Fitting a nanobody to a HicB-like antitoxin

An aspartate on a helix, with a tyrosine next door and other acidic residues nearby, was the landmark of this site on a HicB-like antitoxin domain-containing protein from Chroococcales. The structures below were computed, and every reported effect on binding came from calculation rather than experiment.

Target sequence: MPTLPIFFFNMITYIATIHKDKDSDYGVQFYDFPGCISAGESIEEAKMMAKEALIGHINLMVTDGDVIPTPSTLESILKDKDYQDAVAFTTVEISEAILTNENLYVKNM

Starting nanobody: QVQLVESGGGPVEAGGSLRLSCAASGRTDGIYVMAWFRQAPGKEREFLSVLSWRDGRTSIADSVKGRFTMSRDPAKITVYLQMNGLKPEDTAVYYCAALQEGSFRLPWRAENYADWGQGTQVTVSS

Numbering runs sequentially along each chain, not by an antibody scheme. That aspartate, the target's Asp82, met the binder's CDR3, which also lay against the target's His19, Gln29 and Tyr31. CDR1 covered the target's Pro34 and Gly35, while CDR2 reached the helix bearing its His57, Leu60 and Met61. Each mutant was built on the best binder so far, the incumbent, and compared with it.

Given lysine in place of Arg54, arginine in place of Asp55 and leucine in place of both Phe104 and Arg105, the binder was predicted to bind far worse. No reliable pose emerged to explain why. The mutations did remove CDR3's aromatic contact with the target's Tyr31 and Pro34 and the charge that paired with its Asp82, but none could be blamed individually. The starting design stayed.

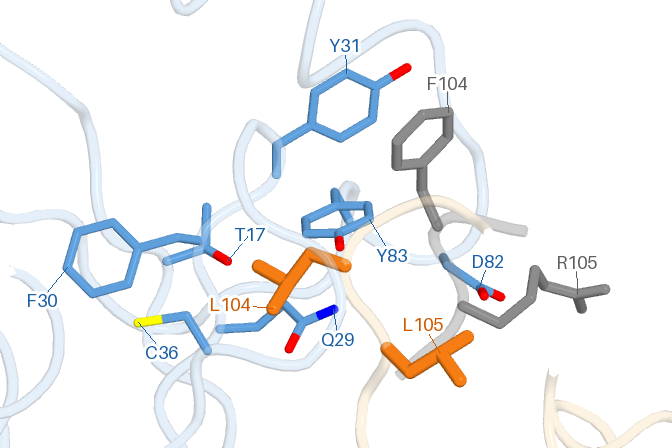
Leucine in place of Phe104 and Arg105, laid onto the earlier pose near the target's Gln29, Tyr31, Asp82 and Tyr83, with old side chains gray, new ones orange and target residues blue. The close-ups each come from a single predicted structure, whose polar contacts are dashed; some don't hold up in repeat predictions, and the text doesn't count them.

For the mutant with lysine in place of Arg54 and isoleucine in place of Leu106, predicted affinity improved. In CDR2, lysine did what arginine had done, lying along the target's His57, Leu60 and Met61 and forming salt bridges with its Asp64 and Asp66. In CDR3, Ile106 lost touch with the target's Gln29 but made a backbone hydrogen bond to Asp82. The binder's Arg105 and Arg109 gained salt bridges to the target's Asp80 and Asp82, respectively, so the benefit may have come from CDR3 settling against this acidic patch. Both mutations entered the incumbent.

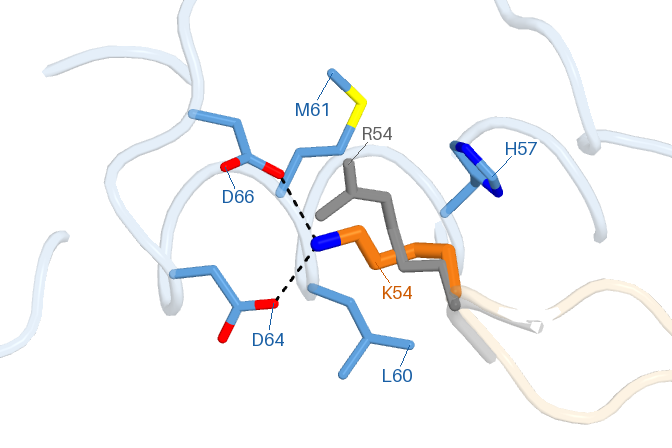
Lysine in place of Arg54, beside the target's His57, Leu60, Met61, Asp64 and Asp66.

A mutant combining phenylalanine in place of Val33, glycine in place of Ser103, arginine in place of Phe104 and leucine in place of Ile106 was predicted to enhance affinity. Valine in CDR1 had only grazed the target's Gly35, whereas the larger ring rested on both Gly35 and Ile37. Serine had hardly reached the target's Pro34, but Gly103 hydrogen-bonded through its backbone to the target's Gln29 and Gly35. Arg104 kept the old contacts with the target's Tyr31 and Tyr83, adding hydrogen bonds to Gln29 and the Tyr31 backbone. The restored Leu106 touched Gln29 again. The credit could not be divided, and all four were carried forward.

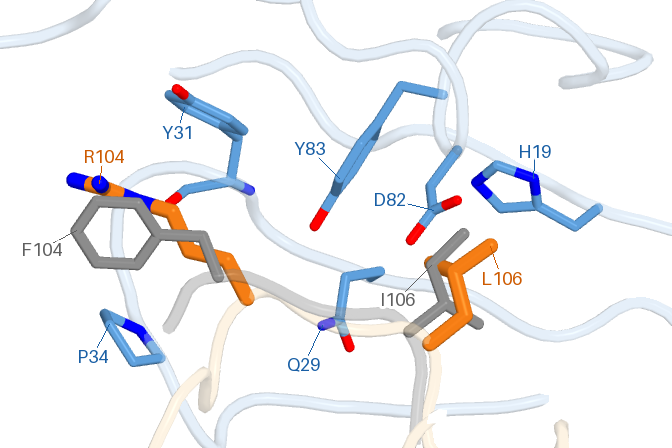
Arginine in place of Phe104 and leucine in place of Ile106, among the target's His19, Gln29, Tyr31, Pro34, Asp82 and Tyr83.

The computed call for lysine in place of Arg104 was that binding went down. Lysine formed a salt bridge with the target's Asp82 but gave up arginine's contacts with Gln29, Tyr31 and Tyr83, and the binder's Gly103 lost its hydrogen bonds. Positive charge alone was apparently not enough, perhaps because arginine's flat guanidinium group can both lie against a neighbor and donate hydrogen bonds. Arginine stayed.

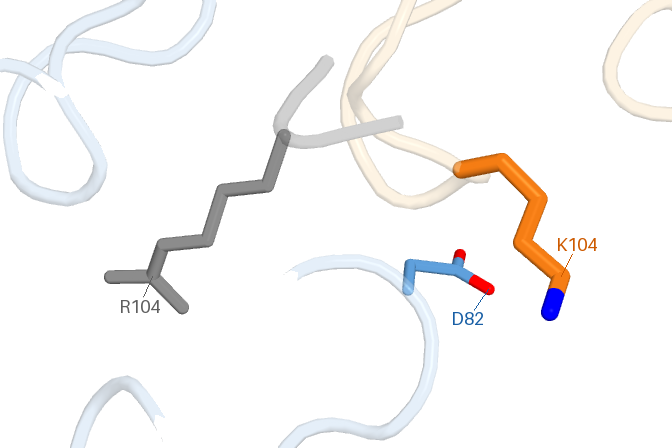
Lysine in place of Arg104 near the target's Asp82, with the old binder laid onto the new pose.

With isoleucine in place of Gly103, the binder gripped the target worse in the model. Isoleucine merely brushed the target's Pro34. Glycine's backbone hydrogen bonds disappeared, as did those from the binder's Arg104 backbone to the target's Gln29 and Tyr83. A branched side chain probably kept this stretch of CDR3 from lying close, and glycine was retained.

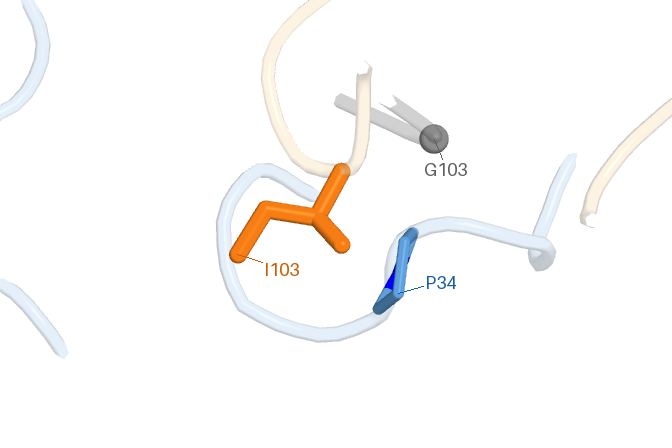
Isoleucine in place of Gly103, next to the target's Pro34.

If given phenylalanine in place of Tyr32 and isoleucine in place of Leu106, the binder was expected to bind about the same. Phe32 still covered the target's Pro34, though no longer Gly35. Ile106 traded contact with the target's Tyr83 for a backbone hydrogen bond to Asp82. The binder's Arg109 regained its hold on that aspartate while Gly103 lost its hydrogen bonds, so gains and losses may have cancelled. Neither mutation was kept.

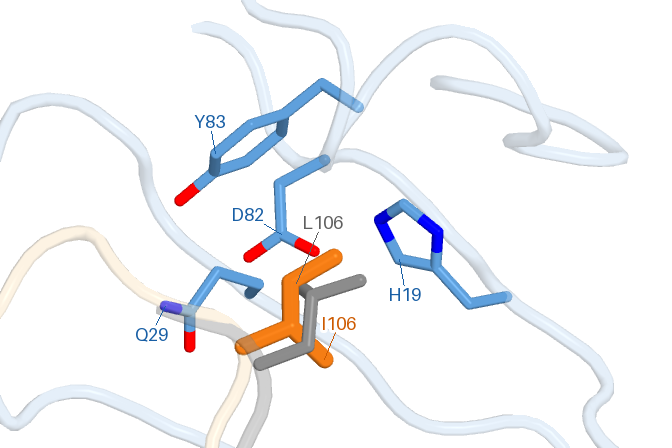
Isoleucine in place of Leu106, among the target's His19, Gln29, Asp82 and Tyr83.

For leucine in place of Arg57, lysine in place of Gly103, leucine in place of Arg104 and proline in place of Leu106, predicted affinity declined sharply. The mutant could not be placed with confidence. It had lost a CDR2 side chain that touched the target's Ala53, along with much of the CDR3 surface facing the target's Gln29 and Tyr31. Proline also restricts a backbone and cannot donate a hydrogen bond. Any of these could have mattered, and the incumbent stood.

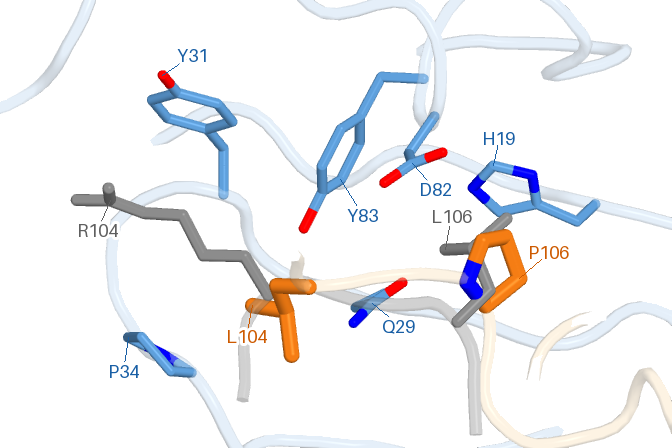
Leucine in place of Arg104 and proline in place of Leu106, near the target's His19, Gln29, Tyr31, Asp82 and Tyr83.

Glycine in place of Ser59 was predicted to preserve affinity. This CDR2 serine had only skimmed the target's Ala39, and glycine made no lasting contact. Some CDR3 contacts shifted, but the position itself seemed to contribute little. Serine remained.

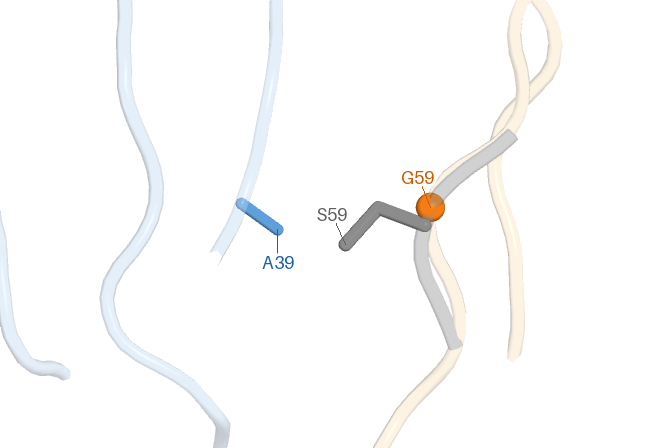
Glycine in place of Ser59, near the target's Ala39.

For methionine in place of Phe33, valine in place of Arg57, leucine in place of Arg104 and lysine in place of Arg105, the computed call was that binding fell steeply. Met33 still covered the target's Gly35 and Ile37, while Val57 left Ala53 and scarcely reached Ile37. Leu104 lay against the target's Tyr31 and Pro34 but lacked arginine's hydrogen bonds to Gln29 and Tyr31. Lys105 kept the salt bridge to the target's Asp82 and lost Asp80 and Gln29. The thinner polar network in CDR3 was a plausible cause, though not an isolated one. Nothing was carried forward.

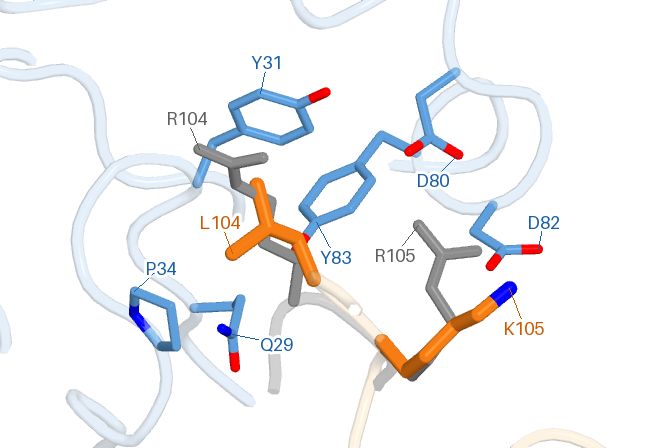
Leucine in place of Arg104 and lysine in place of Arg105, near the target's Gln29, Tyr31, Asp80, Asp82 and Tyr83.

With leucine in place of both Arg104 and Arg105, the modelled binder gripped the target far worse. Leu104 moved from the target's Tyr31 to Asp82, putting a greasy side chain against a carboxylate. Leu105 kept a backbone hydrogen bond to the target's Gln29 and settled on Pro34 and Tyr83, but the salt bridges to Asp80 and Asp82 were gone. Hydrophobic contact apparently could not stand in for this pair of arginines, and both stayed.

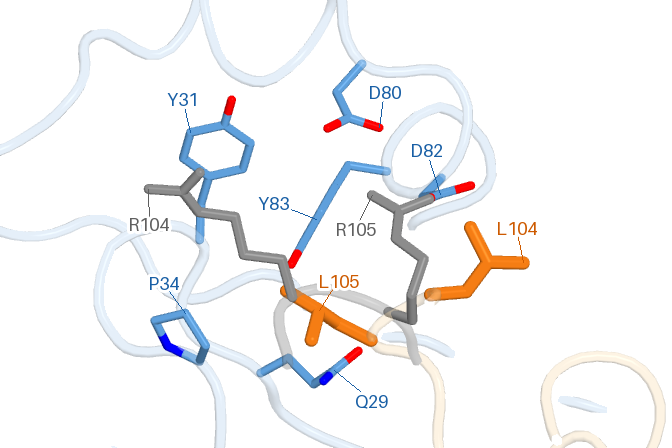
Leucine in place of Arg104 and Arg105, near the target's Gln29, Tyr31, Pro34, Asp80, Asp82 and Tyr83.

Given tyrosine in place of Asp55, the binder was predicted to bind better. In CDR2, aspartate had offered a hydrogen bond to the target's His57. Tyrosine spread across His57, Leu60 and Met61, taking that surface over from the binder's Lys54, and hydrogen-bonded to the target's Asp64 and Met61 backbone. A ring with a polar tip seemed well suited to a hydrophobic patch with an acidic rim, and removing a negative charge may also have helped. This mutant became the incumbent.

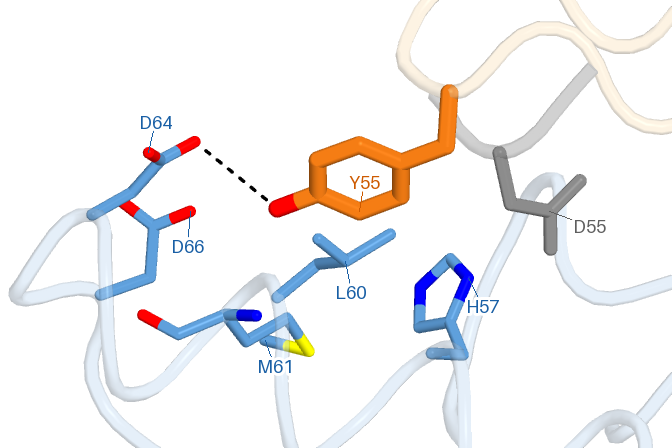
Tyrosine in place of Asp55, beside the target's His57, Leu60, Met61, Asp64 and Asp66.

For leucine in place of Tyr55, predicted affinity declined. Leucine touched the target's Gly56, His57 and Leu60, but missed Met61 and had no hydroxyl for hydrogen bonding. The binder's Lys54 returned to part of the patch. Hydrophobicity alone seemed a poor substitute for tyrosine's reach and polar tip, so tyrosine was kept.

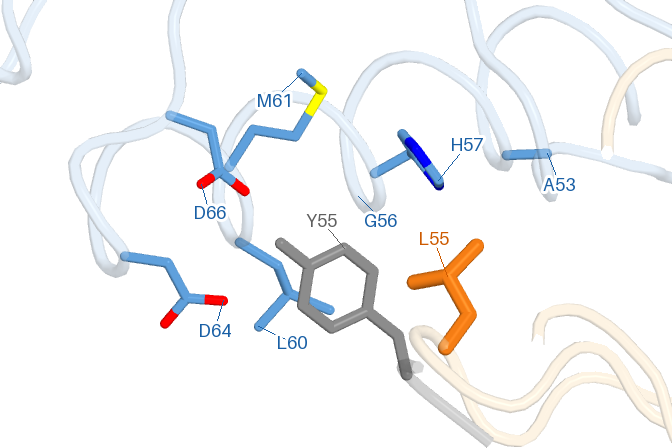
Leucine in place of Tyr55, beside the target's Gly56, His57, Leu60 and Met61.

A mutant with aspartate in place of both Tyr32 and Tyr55, glutamate in place of Arg57 and tyrosine in place of Arg104 was predicted to lower affinity greatly. It yielded no trustworthy pose. The binder's Arg57 had been paired with the target's Glu52, so glutamate there risked repulsion, and the aspartates replaced rings that had covered the target's Pro34 and its helical patch. Adding negative charge against an acidic surface was a likely problem, but the individual effects were unknown. The incumbent was unchanged.

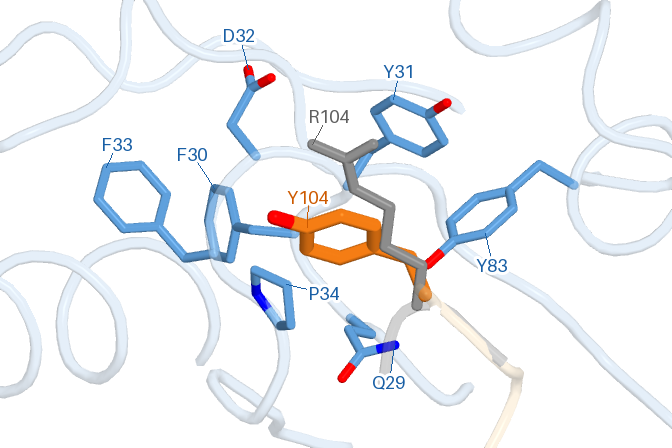
Tyrosine in place of Arg104, laid onto the earlier pose near the target's Gln29, Tyr31, Pro34 and Tyr83.

The computed call for phenylalanine in place of Tyr32 with lysine in place of Arg57 was that binding stayed flat. Phe32 covered the target's Pro34 and Gly35, again suggesting that the hydroxyl was dispensable. Lys57 only grazed the target's Gly35 and Ile37, losing arginine's contact with Ala53 and salt bridge to Glu52. That bridge therefore looked optional, at least in this pairing. Neither mutation was adopted.

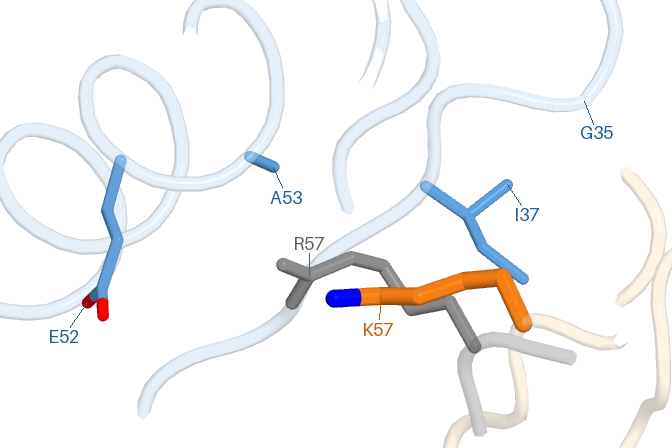
Lysine in place of Arg57, near the target's Gly35, Ile37, Glu52 and Ala53.

With tyrosine in place of Phe33, the binder was modelled as gripping the target worse. The ring still rested on the target's Gly35 and Ile37, and even gained a hydrogen bond to the Gly35 backbone. However, the binder's Arg57 came off the target's Ile37, Arg104 came off Pro34, and Leu106 lost a backbone hydrogen bond to Asp82. Accommodating the hydroxyl may have unsettled the surrounding loops, though the local contacts did not explain the drop. Phenylalanine stayed.

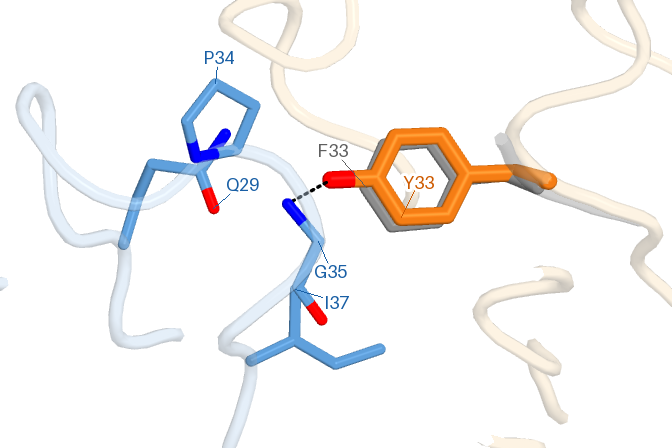
Tyrosine in place of Phe33, near the target's Gln29, Pro34, Gly35 and Ile37.

If given tyrosine in place of both Arg104 and Leu106, the binder was expected to bind far worse. Tyr104 lost all of arginine's contacts and only brushed the target's Asp82. Tyr106 kept the target's His19 but lost Asp82 and Tyr83, and the binder's Gly103 and Arg105 both let go of the target's Gln29. Two bulky rings together probably prevented CDR3 from seating, and neither was kept.

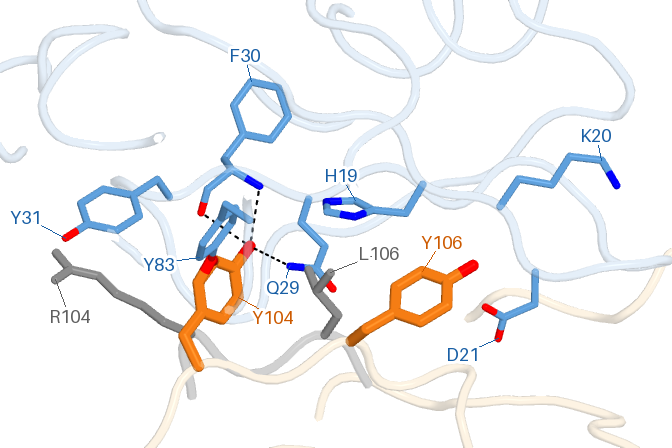
Tyrosine in place of Arg104 and Leu106, near the target's His19, Gln29, Tyr31 and Tyr83.

For phenylalanine in place of Trp108, predicted affinity declined. This CDR3 tryptophan had spanned the target's His19, Gly27 and Val28 and hydrogen-bonded to Asp21. Phenylalanine, smaller and without a ring nitrogen, reached only Gly27, and the binder's Arg105 lost its salt bridge to the target's Asp80. The indole's breadth and hydrogen-bond donor may both have mattered. Tryptophan was retained.

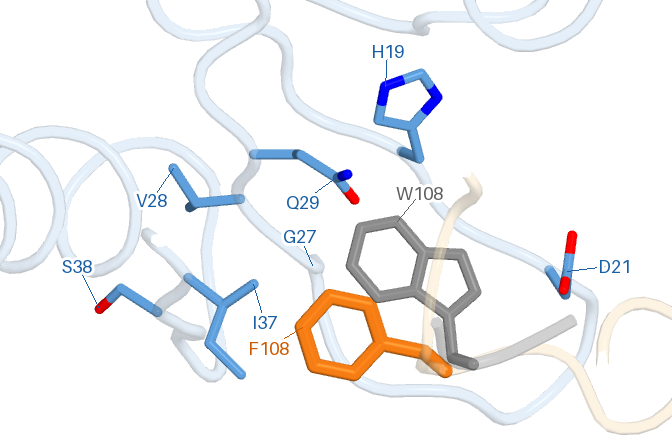
Phenylalanine in place of Trp108, near the target's His19, Asp21, Gly27 and Val28.

Threonine in place of Gly103 was predicted to lower affinity. Like isoleucine, it gave up the backbone hydrogen bond to the target's Gln29 and only skimmed Pro34, while the binder's Arg104 slipped off that proline. Since polar and nonpolar branched residues both lost ground, bulk or backbone stiffness was the likelier cause. Glycine stayed.

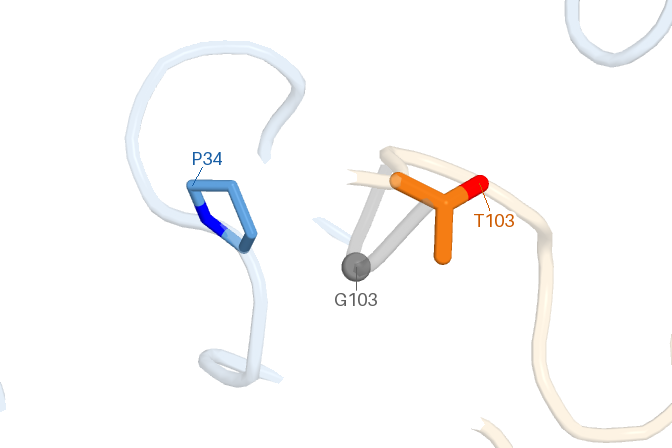
Threonine in place of Gly103, next to the target's Pro34.

The best design overall was the mutant that introduced Tyr55, which also carried Phe33, Lys54, Gly103 and Arg104. It had a confidently modelled interface and was predicted to bind far better than the starting nanobody.

Final nanobody: QVQLVESGGGPVEAGGSLRLSCAASGRTDGIYFMAWFRQAPGKEREFLSVLSWKYGRTSIADSVKGRFTMSRDPAKITVYLQMNGLKPEDTAVYYCAALQEGGRRLPWRAENYADWGQGTQVTVSS

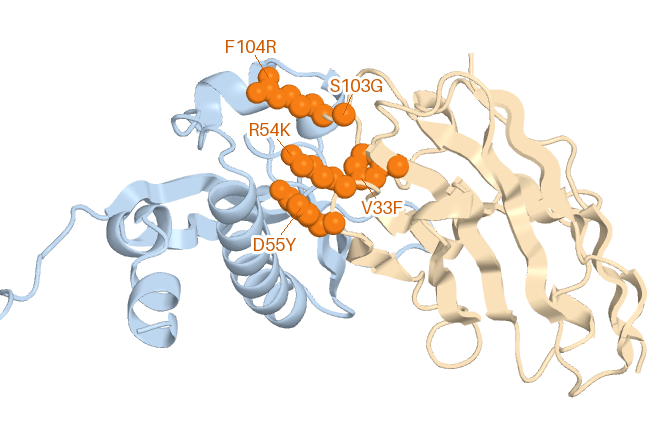
The whole final complex, with the target pale blue, the binder pale orange and side chains that differ from the start as orange spheres.

The predictions favored a binder anchored by CDR3. That meant glycine at 103 to let the backbone approach the target's Gln29, arginine at 104 against its Tyr31, and arginines at 105 and 109 facing the acidic residues around its Asp82, although 105 was never changed alone and 109 never changed at all. Position 106 accepted leucine or isoleucine, and 108 preferred tryptophan over the target's His19, Gly27 and Val28. In the other loops, the models favored tyrosine at 55 on the target's His57, Leu60 and Met61, a positive residue at 54 near its Asp66, and phenylalanine over tyrosine at 33 beside its Gly35 and Ile37. Binder positions 32, 57 and 59 tolerated the conservative changes tried. The predictions argued against branched residues at 103, lysine at 104, smaller side chains at 55 or 108, and combinations that stripped out the CDR3 arginines or added acidic residues opposite this already acidic surface.